The target is an AraC effector-binding domain-containing protein.

Target sequence: MEVKWREVEPFSVCGLQVRTCNADEQQADSARIGPMWERFFVEGLFDSIAQRQSDAFVYGVYSNYESDASGHFDVTVGVAVGEGHADYPLVRIEGGEYLAFSAKGPMPEVVIQTWSLIWAYFEDNPAIRRRYATDFEVYTGADSVSVYIGVQASDELSRSSN

Starting binder: SREKAIELIKKVFKKIRELRRKFTEEGMSPDDFEEEFEELISEFKEELREIEEDDDDDDDDYLVFFAWPYLAHTYLRVVKLPKKKQ

Predicted structure:
């Protein structure tokens, strides 16, 4: 797994969106993320909305955080679109600094391992603060994933003027 | 064969929903969930491979994109998140 600091320019993802929390996702009757991925697949939305961008990647976007990962947030499944015209829900990826965690390996294990390592990384590096604005997964091939975690910019803290 | 892969993925989604129900409503342990999840994944990969032997690589790439995030995030929330919160 590679971990890299990246400056990301803003872009939009178009697809299906739900609002949820981890407590709801642990209960079968209230889980929303799985049914959203299922609907995206069954309705063929990847093919239906991929007309605006040249990349053929699938995105999972985490946004609109109530607080941190323990609160409510939005999840969007979709494709990158160039201009702001869309027939499906949109989410805007915030520009700024991200840590990109990239891995290749067998699915679904590589995704599970990547997220597990991300959680350990921030536990081991408490000086690097998550922003909780937008975070995203991008599936770049049958065996590859990159997870971008928004982080607070390197601090210009306590800079005295003059 | 695309139709067979779609039906297989739908079958897997039904199985994972039932496994989650057992976990949340019948008191299945995280260790037992993990074991059954791994068996489900192994069975799914075996059946998918048999279907893909009749298809080209484009169908393989297309089909795998949709199942893996769902399965991965189900596992993460049942098995990994509770441990992290502790």
């Amino acid at each position: 797994m590679e971990v890299k600091w990246r400056e990301v320019e803003p872009f939009s993802v178009c697809g299906l969106q739900v609002r949820t929390c981890n407590a709801d996702e642990q209960q079968a009757d209230s889980a929303r993320i799985g049914p959203m991925w299922e609907r995206f697949f069954v309705e063929g939305l990847f093919d239906s909305i991929a007309q605006r961008q040249s990349d053929a990647f699938v995105y999972g976007v985490y946004s609109n955080y109530e607080s941190d990962a323990s609160g409510h947030f939005d999840v969007t499944v979709g494709v990158a679109v160039g201009e702001g015209h869309a027939d499906y829900p949109l989410v805007r990826i915030e520009g700024g600094e991200y840590l990109a965690f990239s891995a290749k390996g067998p699915m679904p294990e590589v995704v599970i391992q990547t997220w597990s390592l991300i959680w350990a990384y921030f536990e081991d590096n408490p000086a690097i603060r998550r922003r909780y604005a937008t975070d995203f997964e991008v599936y770049t091939g049958a065996d590859s994933v990159s997870v971008y975690i928004g982080v607070q910019a390197s601090d210009e803290l306590s800079r005295s003027s003059n | 064969s695309r139709e067979k892969a779609i039906e297989l993925i739908k079958k897997v989604f039904k199985k994972i929903r039932e496994l989650r129900r057992k976990f949340t409503e019948e008191g299945m342990s995280p260790d037992d969930f993990e074991e059954e999840f791994e068996e489900l994944i192994s069975e799914f990969k075996e059946e998918l491979r048999e279907i893909e032997e009749d298809d080209d690589d484009d169908d393989d790439d297309y089909l795998v994109f949709f199942a893996w995030p769902y399965l991965a995030h189900t596992y993460l929330r049942v098995v990994k998140l509770p441990k992290k919160k502790q």

All structures and effects on binding described here are computed, and none has been tested by experiment.

## Mutant 1

The starting binder receives p.Lys45Arg, p.Pro69Gly and p.Leu81Ile. Lys45, in helix 2, hydrogen-bonds to the backbone of target Met107 and pairs with Glu109. In helix 3, Pro69 rests on target Trp37 and Tyr139, and Leu81 on Asn22 and Trp119.

This mutant is predicted to bind more strongly, and it becomes the parent for further changes. Arg45 and Ile81 keep the old partners, while Gly69 only grazes its aromatic neighbors. Binder Phe13, Phe65 and Tyr70 gain target Phe41, Tyr139 and Pro35, respectively. Removing a proline may let helix 3 settle better, although no replacement can be credited individually.

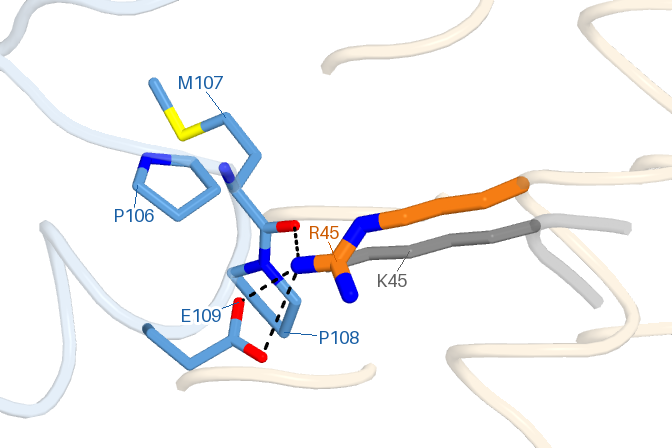
The p.Lys45Arg site, with the old side chain gray, the new one orange, and target Pro106, Met107, Pro108 and Glu109 blue. Here and below, any dashes link polar atoms that lie close in one sampled model; the discussion ignores those that don't recur across predictions.

## Mutant 2

Helix 1 takes p.Ile6Phe, p.Lys10Arg and p.Arg17Ser. Ile6 lies against target Phe41, which Lys10 brushes, and Arg17 forms a salt bridge with target Glu38.

The binder is predicted to lose much affinity, so the parent stays. Phe6 still meets Phe41 and Arg10 skims target Phe41 and Val42, but Ser17 has no lasting partner. Binder Tyr70 also leaves target Pro35 and Glu38. The missing salt bridge is a plausible cause, though it is not tested alone.

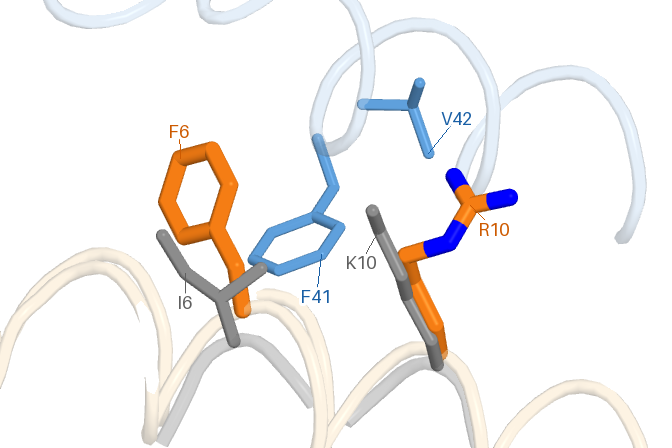
Replacements p.Ile6Phe and p.Lys10Arg beside target Phe41 and Val42.

## Mutant 3

The replacement p.Arg77His changes a helix 3 residue that hydrogen-bonds to target Asn22 and leans on Glu25.

The computed verdict on binding is favorable, and this mutant is the new parent. His77 gives up the hydrogen bond but fits against Asn22, Glu25 and now target Ile33. A compact ring may fill this partly polar site better than a long, flexible chain.

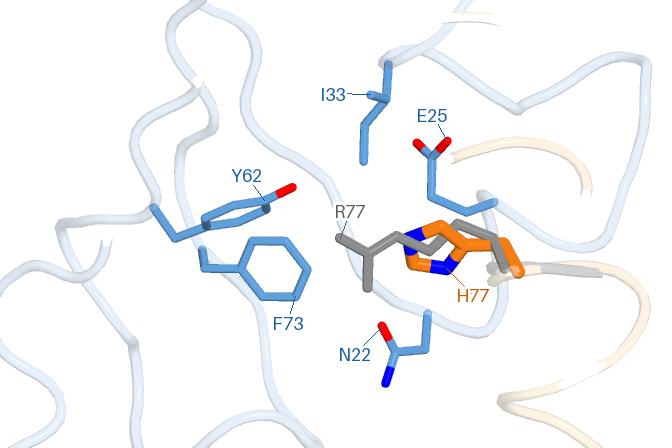
Replacement p.Arg77His among target Asn22, Glu25, Ile33, Tyr62 and Phe73.

## Mutant 4

With p.His77Tyr, a phenol replaces the imidazole lying against target Asn22, Glu25 and Ile33.

Compared with the parent, this produces far looser predicted binding, and His77 is retained. The mutant cannot be placed reliably on the target, so its contacts are unknown. Tyrosine may be too long and rigid for a space that accepts histidine or a pliable arginine.

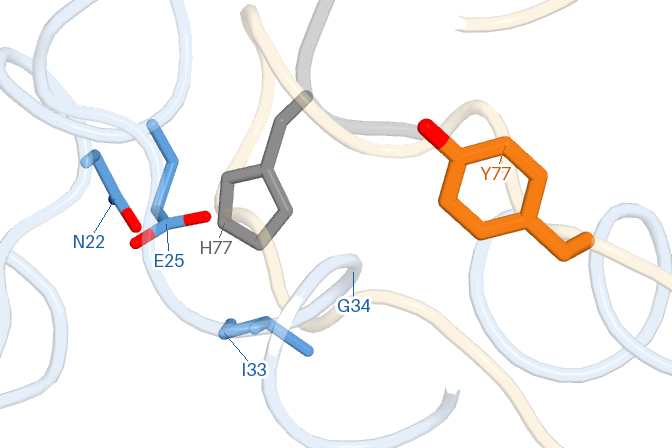
Replacement p.His77Tyr, superimposed on the parent's pose, with target Asn22, Glu25, Ile33 and Gly34.

## Mutant 5

In helix 3, p.Tyr62Leu exchanges a residue that touches target Phe46 and hydrogen-bonds to Asp47.

With leucine introduced, modeled affinity falls, and the parent is kept. Leu62 contacts target Phe46 and Val58 without the hydrogen bond. Packing shifts along the helix, with binder Leu71 losing target Pro108 and His73 losing Ile33. The cost could come from losing the ring, the hydroxyl or both.

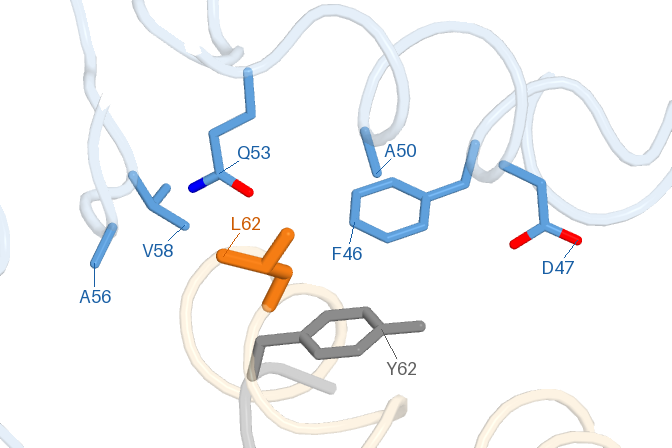
Replacement p.Tyr62Leu near target Phe46, Asp47 and Val58.

## Mutant 6

The replacement p.His73Arg lies midway along helix 3. His73 nestles against target Ile33, Trp37 and Glu137, and hydrogen-bonds to Glu137 and the target's own Tyr62.

This mutant is predicted to bind about as strongly as the parent and is not adopted. Arg73 keeps Ile33 and both touches and hydrogen-bonds to target Tyr62, but forms no salt bridge with Glu137. Its packing against the tyrosine may offset what is lost.

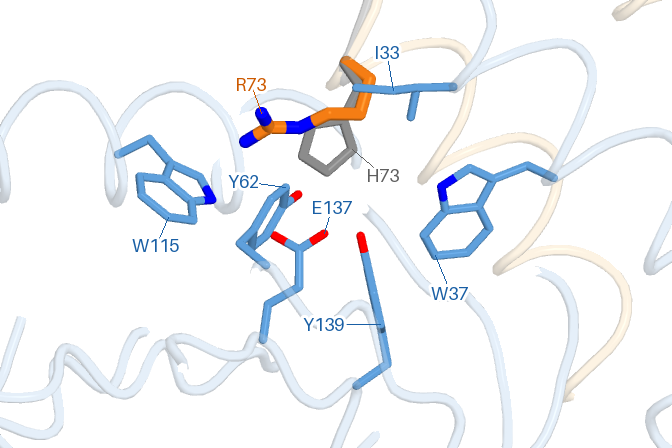
Replacement p.His73Arg amid target Ile33, Trp37, Tyr62 and Glu137.

## Mutant 7

In helix 2, p.Arg45Glu reverses the charge of the residue that bonds to the backbone of target Met107 and pairs with Glu109.

The binder is expected to keep roughly the same affinity, and the parent continues with Arg45. Glu45 makes neither bond and only grazes Met107. Those interactions may be worth little because water competes for them.

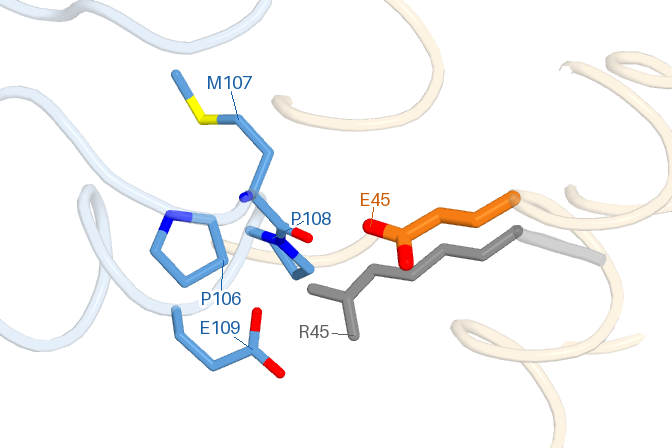
Replacement p.Arg45Glu beside target Pro106, Met107, Pro108 and Glu109.

## Mutant 8

The replacement p.Leu63Tyr alters a helix 3 residue resting on target Phe41.

The predicted verdict is strongly unfavorable, so Leu63 stays. No dependable model of the complex emerges. Since binder Ile6, Ile9, Phe13 and Phe66 also gather around Phe41, there may be no room for a larger, hydroxyl-tipped side chain.

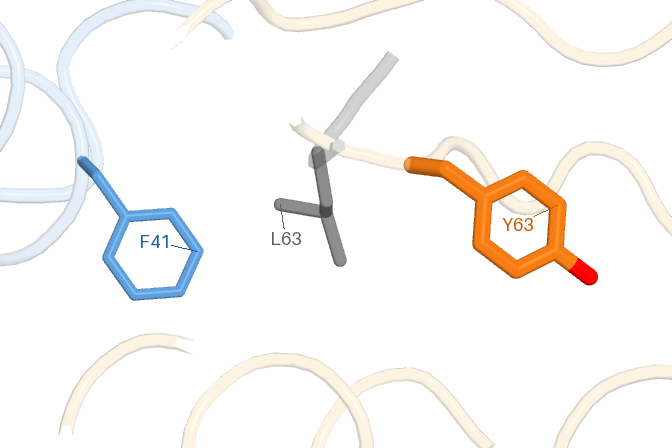
Replacement p.Leu63Tyr, overlaid on the parent's pose, next to target Phe41.

## Mutant 9

This mutant combines p.Ile9Tyr in helix 1 with p.Tyr70Ile and p.Leu76Met in helix 3. Ile9 touches target Phe41, Tyr70 covers target Gly34, Pro35 and Glu38, and Leu76 meets target Ile112, Trp115 and Trp119.

Together they produce much looser modeled binding than the parent and are dropped. Tyr9 keeps Phe41, but Ile70 trades the old partners for target Trp37, and Met76 misses Trp119. A branched side chain may cover the surface at Gly34 less well than a flat ring, though any of the replacements could contribute.

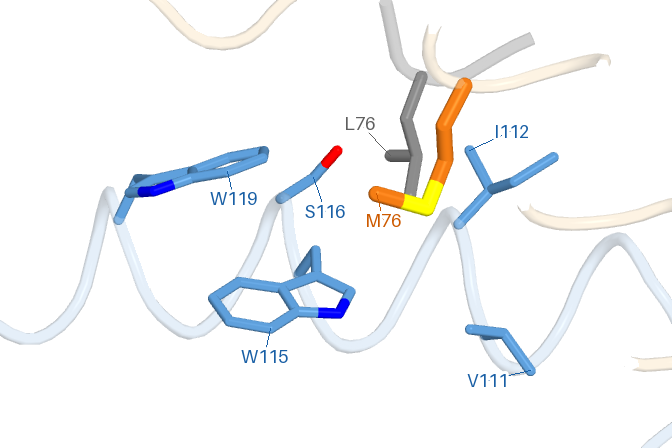
Replacement p.Leu76Met facing target Ile112, Trp115 and Trp119.

## Mutant 10

Here p.Ile9Phe and p.Thr24Ile in helix 1 join p.Lys84Trp in the terminal loop. Ile9 contacts target Phe41, Thr24 skims target Gln26 and Ala28, and Lys84 lies on target Trp119.

With these introduced, predicted affinity falls sharply, and the parent stands. Phe9 and Trp84 keep the old partners, and Ile24 settles onto target Gln26, Gln27 and Ala28. However, binder Arg20 loses Ala28, and Tyr70 loses target Pro35 and Glu38. The added bulk may displace neighbors that already fit.

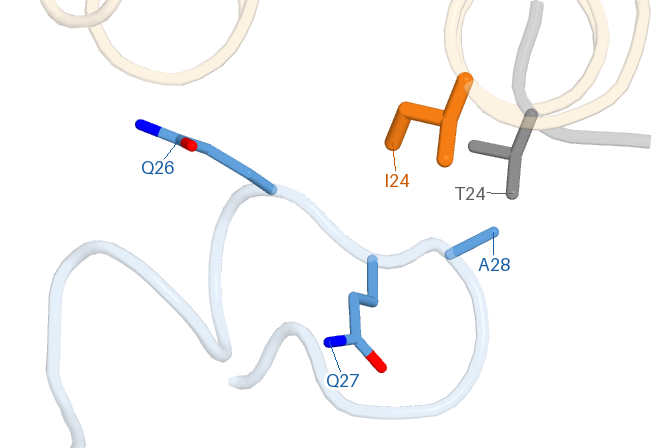
Replacement p.Thr24Ile alongside target Gln26, Gln27 and Ala28.

## Mutant 11

On its own, p.Tyr70Ser puts a small polar side chain where the binder meets target Gly34, Pro35 and Glu38.

The mutant is expected to bind far less strongly and is set aside. Its position on the target is uncertain. Glycine leaves a shallow patch on a helix that a broad ring can cover, and serine is presumably too small to do so.

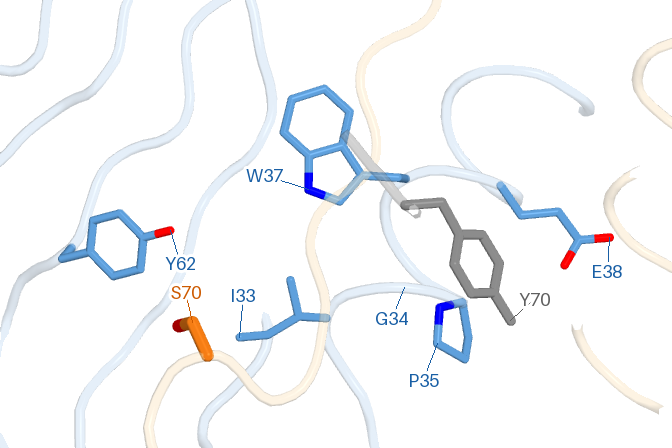
Replacement p.Tyr70Ser, placed on the parent's pose, near target Gly34, Pro35, Trp37 and Glu38.

## Mutant 12

Now p.Thr24Ile accompanies p.Ala72Met and p.Tyr75Phe. Thr24 lightly touches target Gln26 and Ala28, while Ala72 and Tyr75, in helix 3, meet target Val111 and Ile112, respectively.

The binder loses considerable affinity in the model, leaving the parent unchanged. Ile24 again spans target Gln26 to Ala28, and Met72 and Phe75 keep the old partners. Binder Arg20 loses target Ala28, Phe65 loses Val58, and Tyr70 loses Glu38. Methionine may wedge the surfaces apart, but its effect cannot be separated from the others.

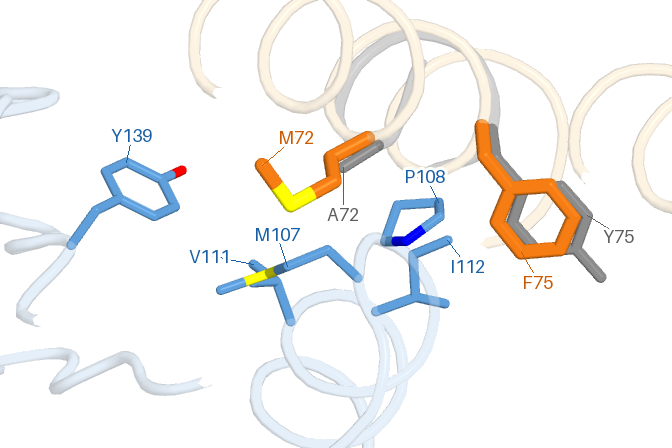
Replacements p.Ala72Met and p.Tyr75Phe opposite target Pro108, Val111 and Ile112.

## Mutant 13

The replacement p.Tyr62Phe removes the binder hydroxyl that bonds to target Asp47 and leaves the ring that meets Phe46.

The computed verdict is neutral, and the parent keeps Tyr62. Phe62 lies against target Phe46 and Ala56. Both phenylalanine and leucine lack the hydrogen bond, yet only leucine lowers predicted affinity, which suggests that the ring is what matters.

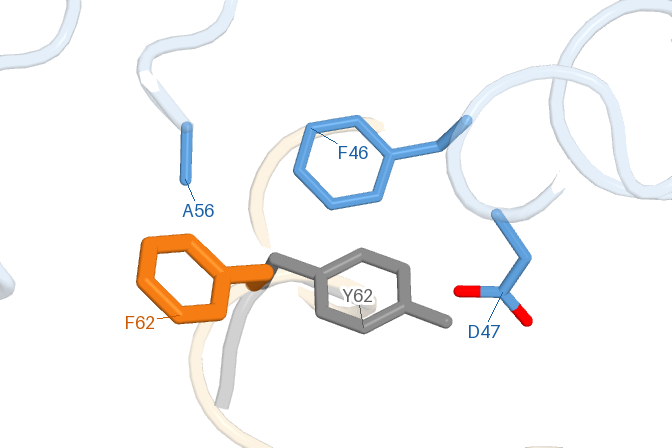
Replacement p.Tyr62Phe with target Phe46, Asp47 and Ala56.

## Mutant 14

The replacements are p.Phe13Ile in helix 1, with p.Tyr70Trp and p.Ile81Val in helix 3. Phe13 touches target Glu38 and Phe41, Tyr70 covers target Gly34, Pro35 and Glu38, and Ile81 meets target Asn22 and Trp119.

Relative to the parent, they give much looser predicted binding and are not carried forward. Ile13 no longer reaches Phe41, Trp70 exchanges Pro35 and Glu38 for target Trp37, and Val81 keeps the old partners. Poorer coverage of the target helix bearing Phe41 is a likely explanation.

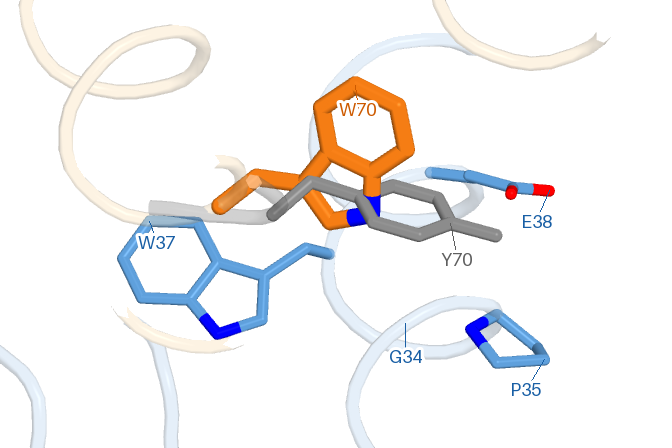
Replacement p.Tyr70Trp over target Gly34, Pro35, Trp37 and Glu38.

## Mutant 15

This mutant carries p.Arg17Leu, p.Ala72Met and p.Lys84Ala. Arg17 pairs with target Glu38, Ala72 abuts target Val111, and Lys84 rests on target Trp119.

With these in place, expected affinity drops steeply, and the parent remains. The modeled arrangement is too uncertain to assign contacts. Leucine cannot form a salt bridge, and methionine may crowd Val111, echoing mutants 2 and 12 without isolating either cause.

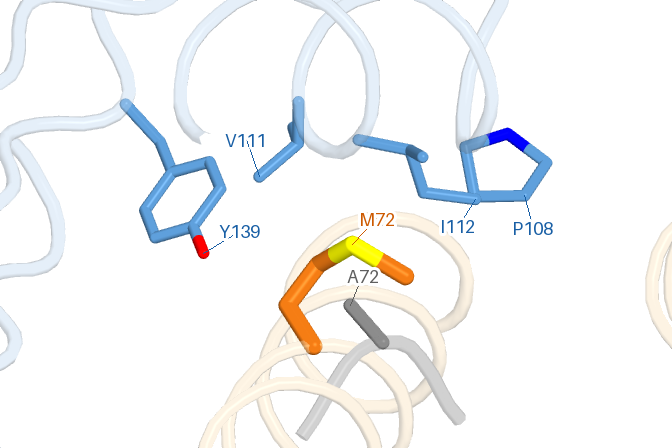
Replacement p.Ala72Met near target Pro108, Val111, Ile112 and Tyr139.

## Mutant 16

In helix 3, p.Tyr75Ile exchanges the ring lying on target Ile112 for a branched aliphatic side chain.

The mutant is predicted to bind less strongly, so Tyr75 stays. Ile75 still meets Ile112, and binder Lys80 gains target Trp119, so the contacts do not explain the decline.

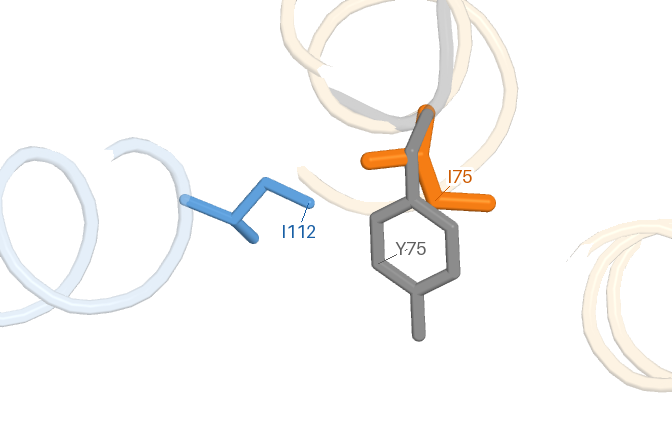
Replacement p.Tyr75Ile against target Ile112.

## The resulting binder

The best design overall is mutant 3, which carries p.Lys45Arg, p.Pro69Gly, p.Arg77His and p.Leu81Ile. It is predicted to bind far better than the starting binder, and its interface is modeled with confidence.

Final sequence: SREKAIELIKKVFKKIRELRRKFTEEGMSPDDFEEEFEELISEFREELREIEEDDDDDDDDYLVFFAWGYLAHTYLHVVKIPKKKQ

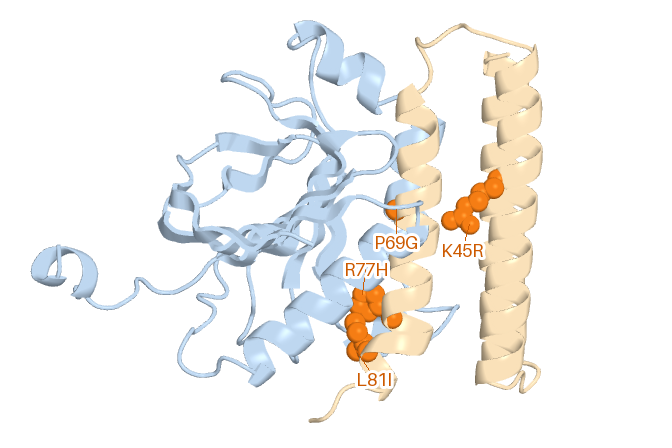
The whole final complex, with the target pale blue, the binder pale orange and the side chains that differ from the start as orange spheres.

## What the predictions favor

Binder helix 3 carries most of the interface. Single replacements favor an aromatic ring at 62, tyrosine over serine at 70, tyrosine over isoleucine at 75, and histidine over arginine or tyrosine at 77. Position 73 accepts histidine or arginine, and the charge at 45 matters little. Binder Phe65, Phe66 and Trp68 supply broad hydrophobic contact but are never varied.

Target Phe41 appears to want a snug nonpolar surround, provided by binder Ile6, Ile9, Phe13, Leu63 and Phe66. Combined replacements suggest, less securely, keeping the binder's Arg17 opposite target Glu38, a small residue at 72, and glycine rather than proline at 69.

The predictions argue against tyrosine at binder positions 63 and 77, against stripping the rings from 62, 70 and 75, and, more tentatively, against extra bulk at 9, 24 and 72, where a larger side chain may disturb packing elsewhere.